# Nanobody mutants against a Streptomyces RelE/ParE family toxin

The target is a type II toxin-antitoxin system RelE/ParE family toxin from Streptomyces.

Target sequence: MFRLIYDPGVEPLHDQLPPAVSHALTVALDAACQDPIGYTEPRGHADEWNRQIRVDGALAMIFVSYGQKTLAVLEILDLS

Starting nanobody, numbered sequentially along the chain: EVQLVESGGGLVQPGGSLRLSCAASGGTSSTNYWGWFRQAPGKEREFVAAIHTLLEDTAYADSVKGRFTISADNSKNTAYLQMNSLKPEDTAVYYCAKLRRGFGYDWGQGTLVTVSS

This is the structural model for those sequences.
């Protein structure tokens, strides 16, 4: 199980999403921590490290560190 | 707005080495991610290496593991790619990337690496 971290300044972006969007992203991030490949999408290039998570209303950019067992949220885009 | 400028490319013989640099300027970036990608003629751009500077962790494509090393110097806002044991298959335009807020990557213009006898 991977540990979730946010890059500096990113956690407030998650918190500022509309409540339903914020909740959907929380659920999606939790699933990705259980299975990073199964619950993320490629981010333009097919690889295991540069991923994204899309929910209705937001997009999160992810870096997966298999050595540290972390899932880092690099940026969140509010699409709502 | 982040501007990225790659340098250090050139012509090198098989087995040789090159060190690429990518200097970032302008804008404020909240991400700790640097990437290197490459594109050979007629092929899609492919991932080469990445570093997450906060986690101090790296990732490499299988084709370059053990030969290439990515690093970064935050004080110079610069990333590097040390390329050793170069092969003709490594011939490509090399691009550095930095995470662009909300829209994927900022890309440099690229630096050409040619590995040929």
């Amino acid at each position: 199980m991977f540990r979730l971290i946010y890059d500096p300044g990113v956690e407030p972006l998650h918190d500022q999403l509309p409540p339903a969007v914020s909740h959907a992203l929380t659920v999606a991030l939790d699933a990705a921590c259980q299975d990073p490949i199964g619950y993320t999408e490629p981010r333009g290039h097919a690889d295991e490290w540069n991923r994204q998570i899309r929910v209705d209303g937001a997009l999160a950019m992810i870096f997966v560190s298999y050595g540290q067992k972390t899932l880092a949220v690099l940026e969140i885009l509010d699409l709502s | 707005e982040v501007q990225l400028v790659e340098s250090g490319g050139g012509l090198v013989q098989p087995g040789g080495s090159l060190r690429l640099s990518c200097a970032a300027s302008g804008g404020t970036s909240s991400t700790n991610y640097w990437g290197w990608f490459r594109q050979a003629p007629g092929k899609e751009r492919e991932f080469v290496a990445a570093i997450h500077t906060l986690l101090e962790d790296t990732a490499y494509a299988d084709s370059v593991k053990g030969r290439f090393t990515i690093s970064a110097d935050n004080s110079k806002n610069t990333a590097y790619l040390q390329m050793n044991s170069l092969k003709p298959e490594d011939t490509a335009v090399y691009y550095c990337a930095k995470l662009r807020r909300g829209f994927g990557y900022d890309w440099g213009q690229g630096t050409l690496v040619t590995v040929s006898s």

All structures and binding outcomes here are model predictions, not assay measurements.

## 1. Mutant at position 54

With isoleucine in place of Leu54 in the binder's CDR2, the mutant is predicted to bind about as strongly as the baseline, the starting nanobody. Leucine only grazes target Asp7 and Pro8, and isoleucine makes no lasting contact, so little is given up. Elsewhere, binder Phe103 meets target Ala60. The mutation is not kept.

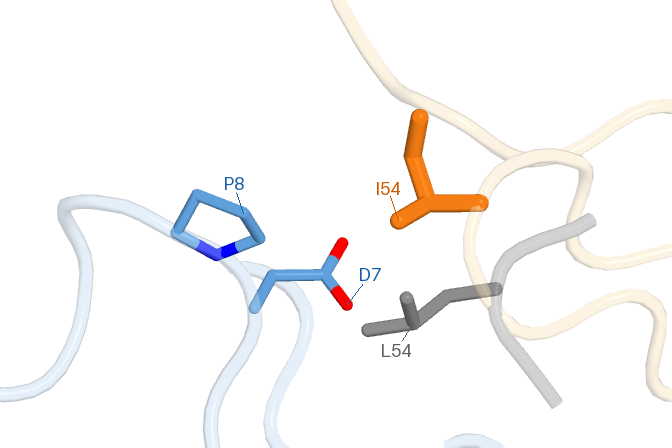
Isoleucine in place of Leu54 with target Asp7 and Pro8, showing the old side chain in gray, the new one in orange and target residues in blue. Throughout, dashed lines are the polar contacts of just the one model drawn; the text counts only contacts that most of the models share.

## 2. Mutant at position 30

According to the prediction, tyrosine in place of Ser30 in CDR1 leaves binding essentially unchanged. Neither residue holds a contact with the target, which may be why a large ring is tolerated. Binder Phe47, Ala50 and His52 gain packing, while Asn32 loses its backbone hydrogen bond to target Asp7. The baseline stands.

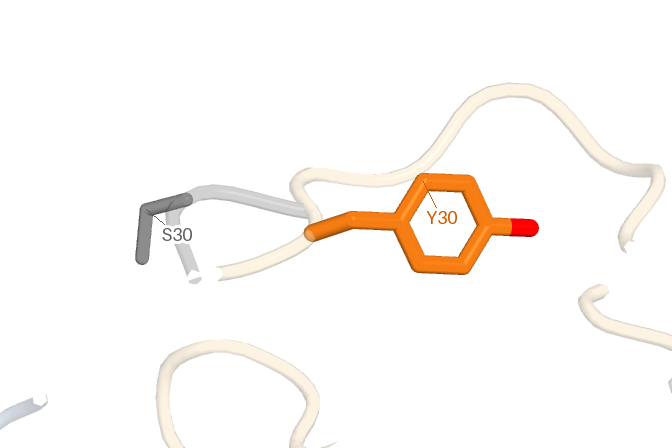
Tyrosine in place of Ser30, with the old binder laid onto the new pose and no target residue close enough to draw.

## 3. Mutant at position 102

For tyrosine in place of Gly102 in CDR3, predicted binding is lower. The glycine lightly brushes target Glu75 and Leu77, and the mutant cannot be placed reliably. The loop may need glycine's flexibility or lack room for a ring. The mutation is dropped.

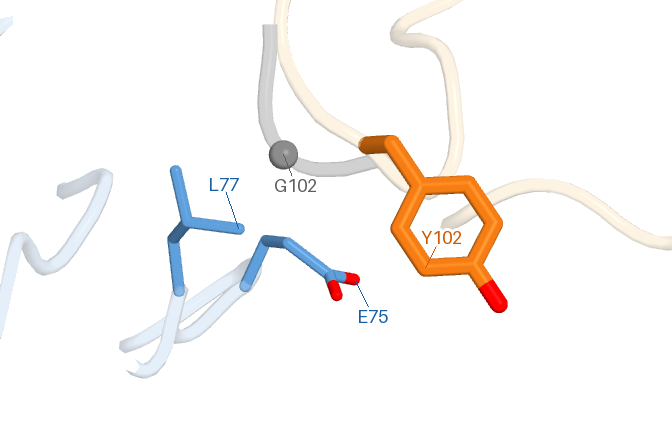
Tyrosine in place of Gly102, with target Glu75 and Leu77.

## 4. Mutant at positions 32 and 54

Proline in place of Asn32, together with arginine in place of Leu54, lowers predicted affinity. Asn32 in CDR1 hydrogen-bonds to target Asp7 through both backbone and side chain, whereas Leu54 is peripheral. Proline lacks an amide hydrogen and constrains the loop, but the mutant's pose is uncertain and the two effects cannot be separated. Neither mutation is kept.

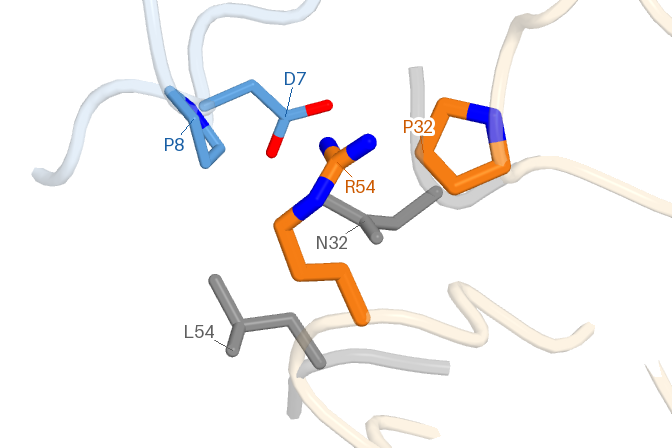
Proline in place of Asn32 and arginine in place of Leu54, with target Asp7 and Pro8.

## 5. Mutant at positions 33, 101 and 104

With histidine in place of Tyr33, isoleucine in place of Arg101 and tyrosine in place of Gly104, the nanobody is expected to be an inferior binder. Tyr33 in CDR1 hydrogen-bonds to target Asn50 and rests against target Phe63 and Leu74. In CDR3, Arg101 forms a salt bridge with target Glu75, and Gly104 skims target Met61. The mutations shrink a ring, remove a charge and add bulk, and any could contribute. No dependable pose emerges, and all are discarded.

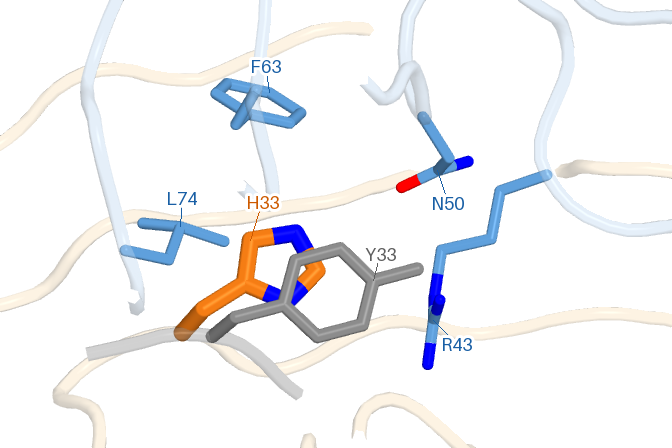
Histidine in place of Tyr33, with target Arg43, Asn50, Phe63 and Leu74.

## 6. Mutant at positions 33, 55 and 101

The mutant with phenylalanine in place of Tyr33, tyrosine in place of Leu55 and lysine in place of Arg101 is predicted to bind less strongly than the baseline. Phenylalanine lacks the hydroxyl available to bond with target Asn50. Tyrosine is bulkier than the CDR2 leucine that lies against target Ile5, and lysine keeps the charge facing target Glu75 but shortens its reach. With the pose unresolved, no single cause stands out, and the baseline is retained.

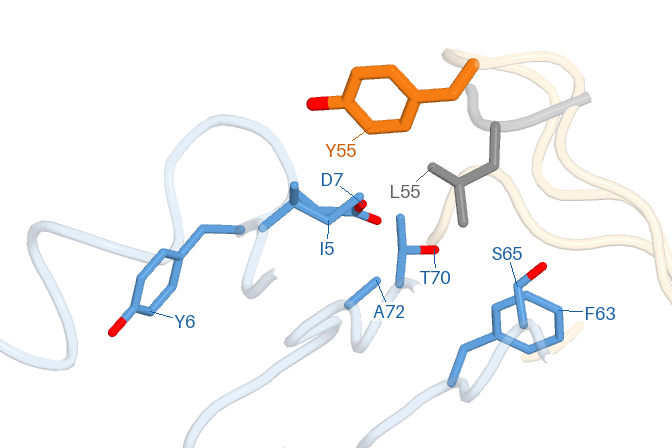
Tyrosine in place of Leu55, with nearby target residues including Ile5, Phe63, Thr70 and Ala72.

## 7. Mutant at position 58

According to the prediction, the mutant with serine in place of Thr58 binds better than the baseline. Neither side chain at this CDR2 position engages the target, and neighboring Asp57 loses its packing against target Gln68, so the contacts do not explain the gain. This mutant becomes the baseline.

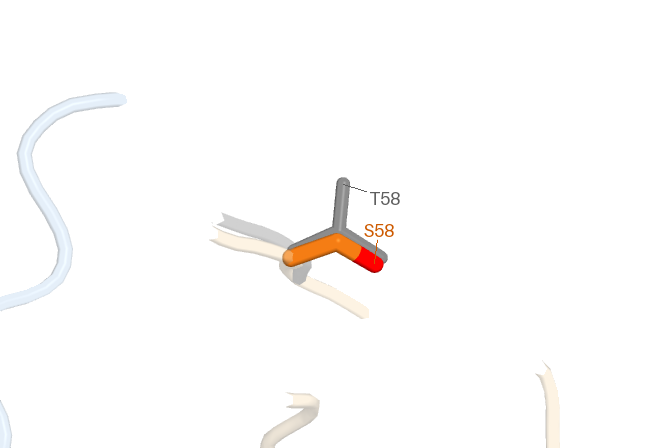
Serine in place of Thr58, with no target residue close enough to draw.

## 8. Mutant at position 55

For threonine in place of Leu55, computed binding is lower. In the new baseline, leucine nestles against target Ile5 and Thr70, and its backbone hydrogen-bonds to target Gln68. The mutant has no trustworthy pose, but the shorter, more polar threonine probably fits these strand residues less well. Leucine stays.

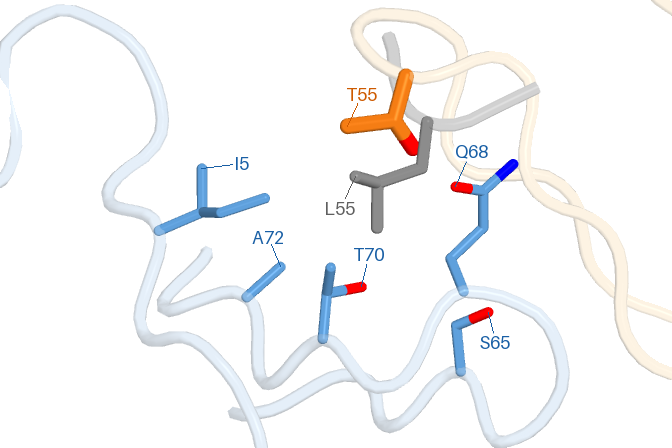
Threonine in place of Leu55, with target Ile5, Ser65, Gln68, Thr70 and Ala72.

## 9. Mutant at position 55

Glutamine in place of Leu55 sharply lowers predicted affinity. Glutamine is close to leucine in size but would bring a polar amide to target Ile5 and Thr70. The model cannot settle on a pose, although the loss suggests that size alone does not satisfy this site. The mutation is rejected.

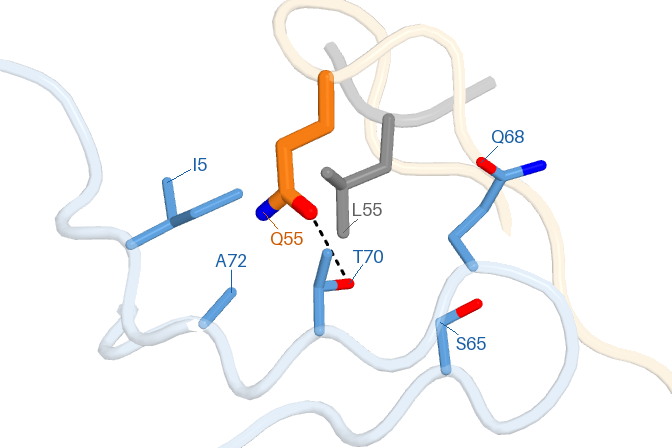
Glutamine in place of Leu55, with target Ile5, Ser65, Gln68, Thr70 and Ala72.

## 10. Mutant at position 32

With valine in place of Asn32, the nanobody is expected to be a roughly equivalent binder. Asparagine's packing and backbone hydrogen bond with target Asp7 give way to a glancing contact, while binder Phe103 gains packing against target Leu77. Asparagine therefore seems dispensable, but the baseline is unchanged.

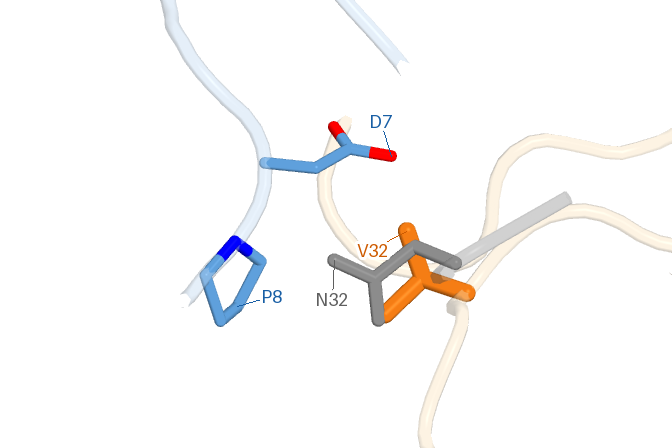
Valine in place of Asn32, with target Asp7 and Pro8.

## 11. Mutant at position 103

The mutant with isoleucine in place of Phe103 in CDR3 is predicted to bind about as strongly as the baseline. Phenylalanine only just reaches target Leu77, whereas isoleucine sits against both target Leu59 and Leu77. This greasy patch appears to accept either hydrophobic side chain, and phenylalanine is retained.

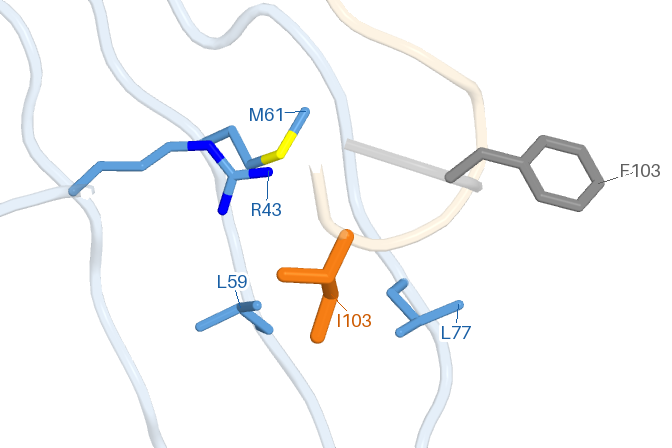
Isoleucine in place of Phe103, with the old binder laid onto the new pose and target Arg43, Leu59, Met61 and Leu77 drawn.

## 12. Mutant at position 55

According to the prediction, the mutant with proline in place of Leu55 binds far worse than the baseline. Its placement is unreliable. Proline lacks leucine's reach toward target Ile5 and Thr70, and its ring may distort the backbone that bonds to target Gln68. It is not carried forward.

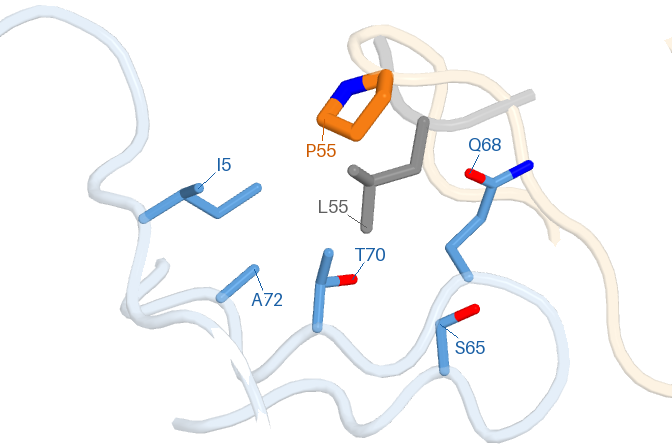
Proline in place of Leu55, with target Ile5, Ser65, Gln68, Thr70 and Ala72.

## 13. Mutant at positions 55 and 104

For phenylalanine in place of Leu55 with alanine in place of Gly104, modelled binding is lower. Phenylalanine still meets target Ile5 but loses the Thr70 contact and the bond to Gln68. Position 104 trades a faint contact with target Met61 for one with Arg43. Packing shifts elsewhere too, with binder His52 gaining target Asp7 and losing Ala72. The ring may fit poorly, though alanine could share the cost. Both are dropped.

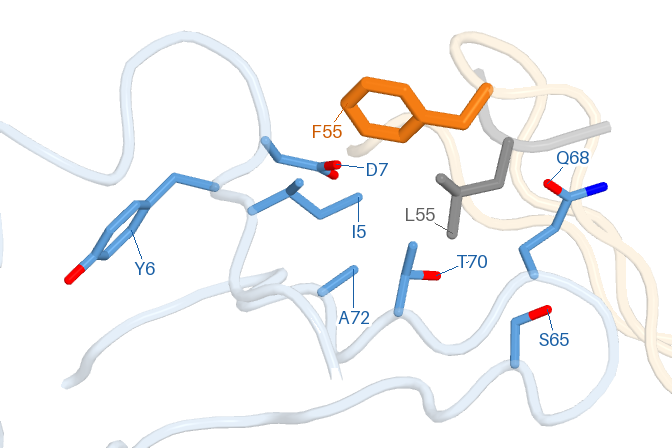
Phenylalanine in place of Leu55, with nearby target residues including Ile5, Gln68 and Thr70.

## 14. Mutant at positions 32 and 55

Threonine in place of Asn32, combined with tyrosine in place of Leu55, greatly lowers predicted affinity. No credible pose shows what becomes of their contacts with target Asp7, Ile5, Gln68 and Thr70. Position 32 tolerates the similarly shaped valine, so tyrosine is the likelier cause, although it is not tested alone. The baseline stands.

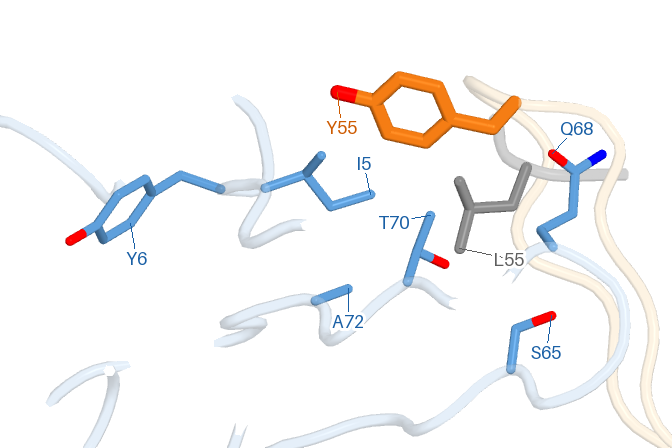
Tyrosine in place of Leu55, with nearby target residues including Ile5, Ser65, Gln68 and Thr70.

## 15. Mutant at positions 31 and 32

With serine in place of both Thr31 and Asn32, the nanobody is expected to be a superior binder. Position 31 gives up packing against target Leu74 and lightly touches target Asp7. Position 32 keeps its backbone bond to Asp7 but no longer presses against it, and binder Leu54 now meets target Pro8. Smaller side chains may let CDR1 settle beside this target loop. The pair is carried into the baseline.

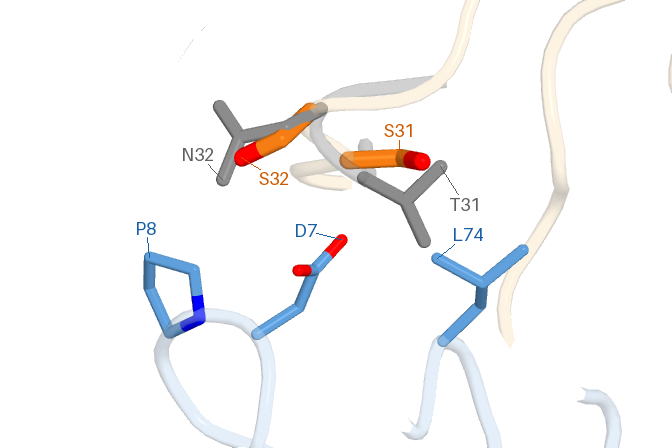
Serines in place of Thr31 and Asn32, with target Asp7, Pro8 and Leu74.

## 16. Mutant at positions 32 and 55

The mutant with aspartate in place of Ser32 and isoleucine in place of Leu55 is predicted to bind far less strongly than the baseline. Aspartate keeps the backbone bond but sets a negative charge beside target Asp7. Isoleucine spreads from target Ile5 and Thr70 onto Ser65, Gln68 and Ala72, yet loses the backbone bond to Gln68. Binder Phe103 gains packing, while Leu54 and Arg101 lose contacts. Charge repulsion is a plausible cause, but isoleucine may also contribute. Neither is kept.

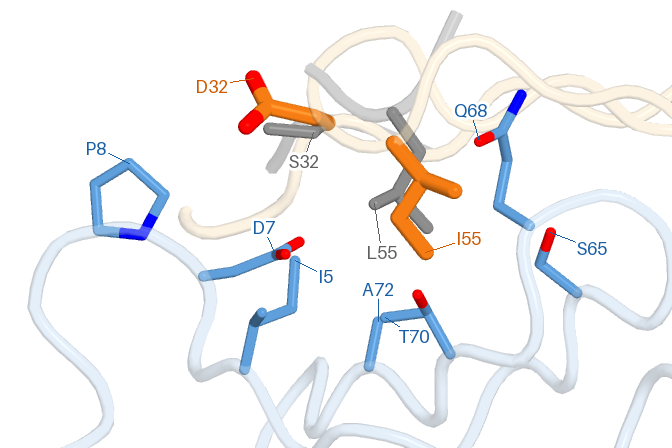
Aspartate in place of Ser32 and isoleucine in place of Leu55, with nearby target residues including Ile5, Asp7, Gln68 and Thr70.

## 17. Mutant at positions 56, 99 and 100

According to the prediction, the mutant with glycine in place of Glu56, proline in place of Leu99 and serine in place of Arg100 binds far better than the baseline. In CDR3, proline keeps leucine's contact with target Leu74 and adds Met61, perhaps also stiffening the loop. Positions 56 and 100 remain marginal, near target Gln68 and Glu75 respectively.

Elsewhere, binder Ser31 gains a hydrogen bond to target Asp7, Asp57 gains one to the backbone of target Gly67, and Phe103 reaches target Leu59. Binder Arg101 and Gly102 let go of target Glu75, and Arg101 also leaves Pro8. No single mutation can be credited, and all three are kept.

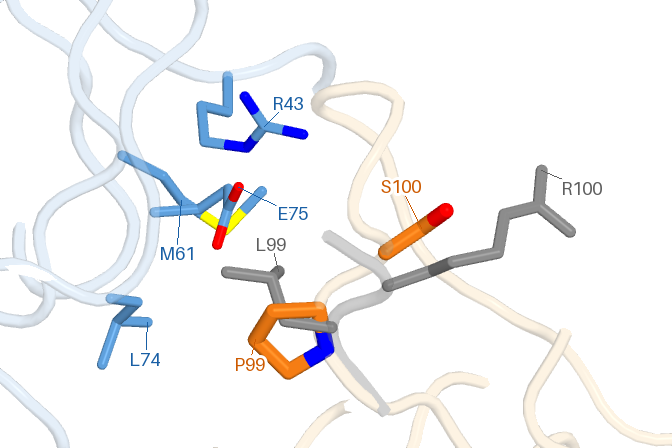
Proline in place of Leu99 and serine in place of Arg100, with target Arg43, Met61, Leu74 and Glu75.

## Final design and target preferences

Mutant 17 is the best design overall, with a confidently modelled interface and far stronger predicted binding than the starting nanobody. It carries Ser31, Ser32, Gly56, Ser58, Pro99 and Ser100.

Final sequence: EVQLVESGGGLVQPGGSLRLSCAASGGTSSSSYWGWFRQAPGKEREFVAAIHTLLGDSAYADSVKGRFTISADNSKNTAYLQMNSLKPEDTAVYYCAKPSRGFGYDWGQGTLVTVSS

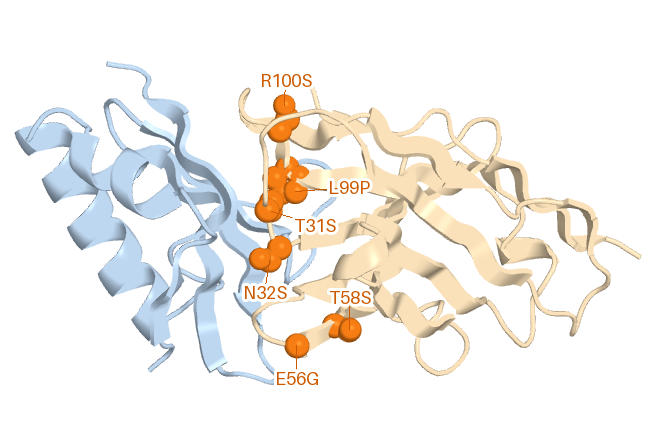
The final complex, with the target in pale blue, the binder in pale orange and side chains that differ from the start as orange spheres.

The predictions favor hydrophobic and aromatic coverage of the target's strands. Binder Tyr33 and His52 lie against target Phe63, and Pro99 covers target Met61 and Leu74. Phe103 spans target Leu59, Ala60, Met61 and Leu77, at a position where isoleucine also serves in an earlier baseline. Leu55 fits against target Ile5 and Thr70, and every mutant replacing it has weaker predicted binding, though only threonine, glutamine and proline are tested alone. Binder Phe47 and Ala59 flank target Trp49.

Around this core, the predictions favor neutral hydrogen-bonding partners for target Asp7, supplied by binder Ser31, the Ser32 backbone and His52. Binder Tyr33 also bonds to target Asn50, and Asp57 to target Ser65 and Gly67, while the initial salt bridge to target Glu75 appears dispensable. The changes to avoid are replacing Leu55, putting tyrosine at position 102 and, more tentatively, bringing a negative charge close to target Asp7.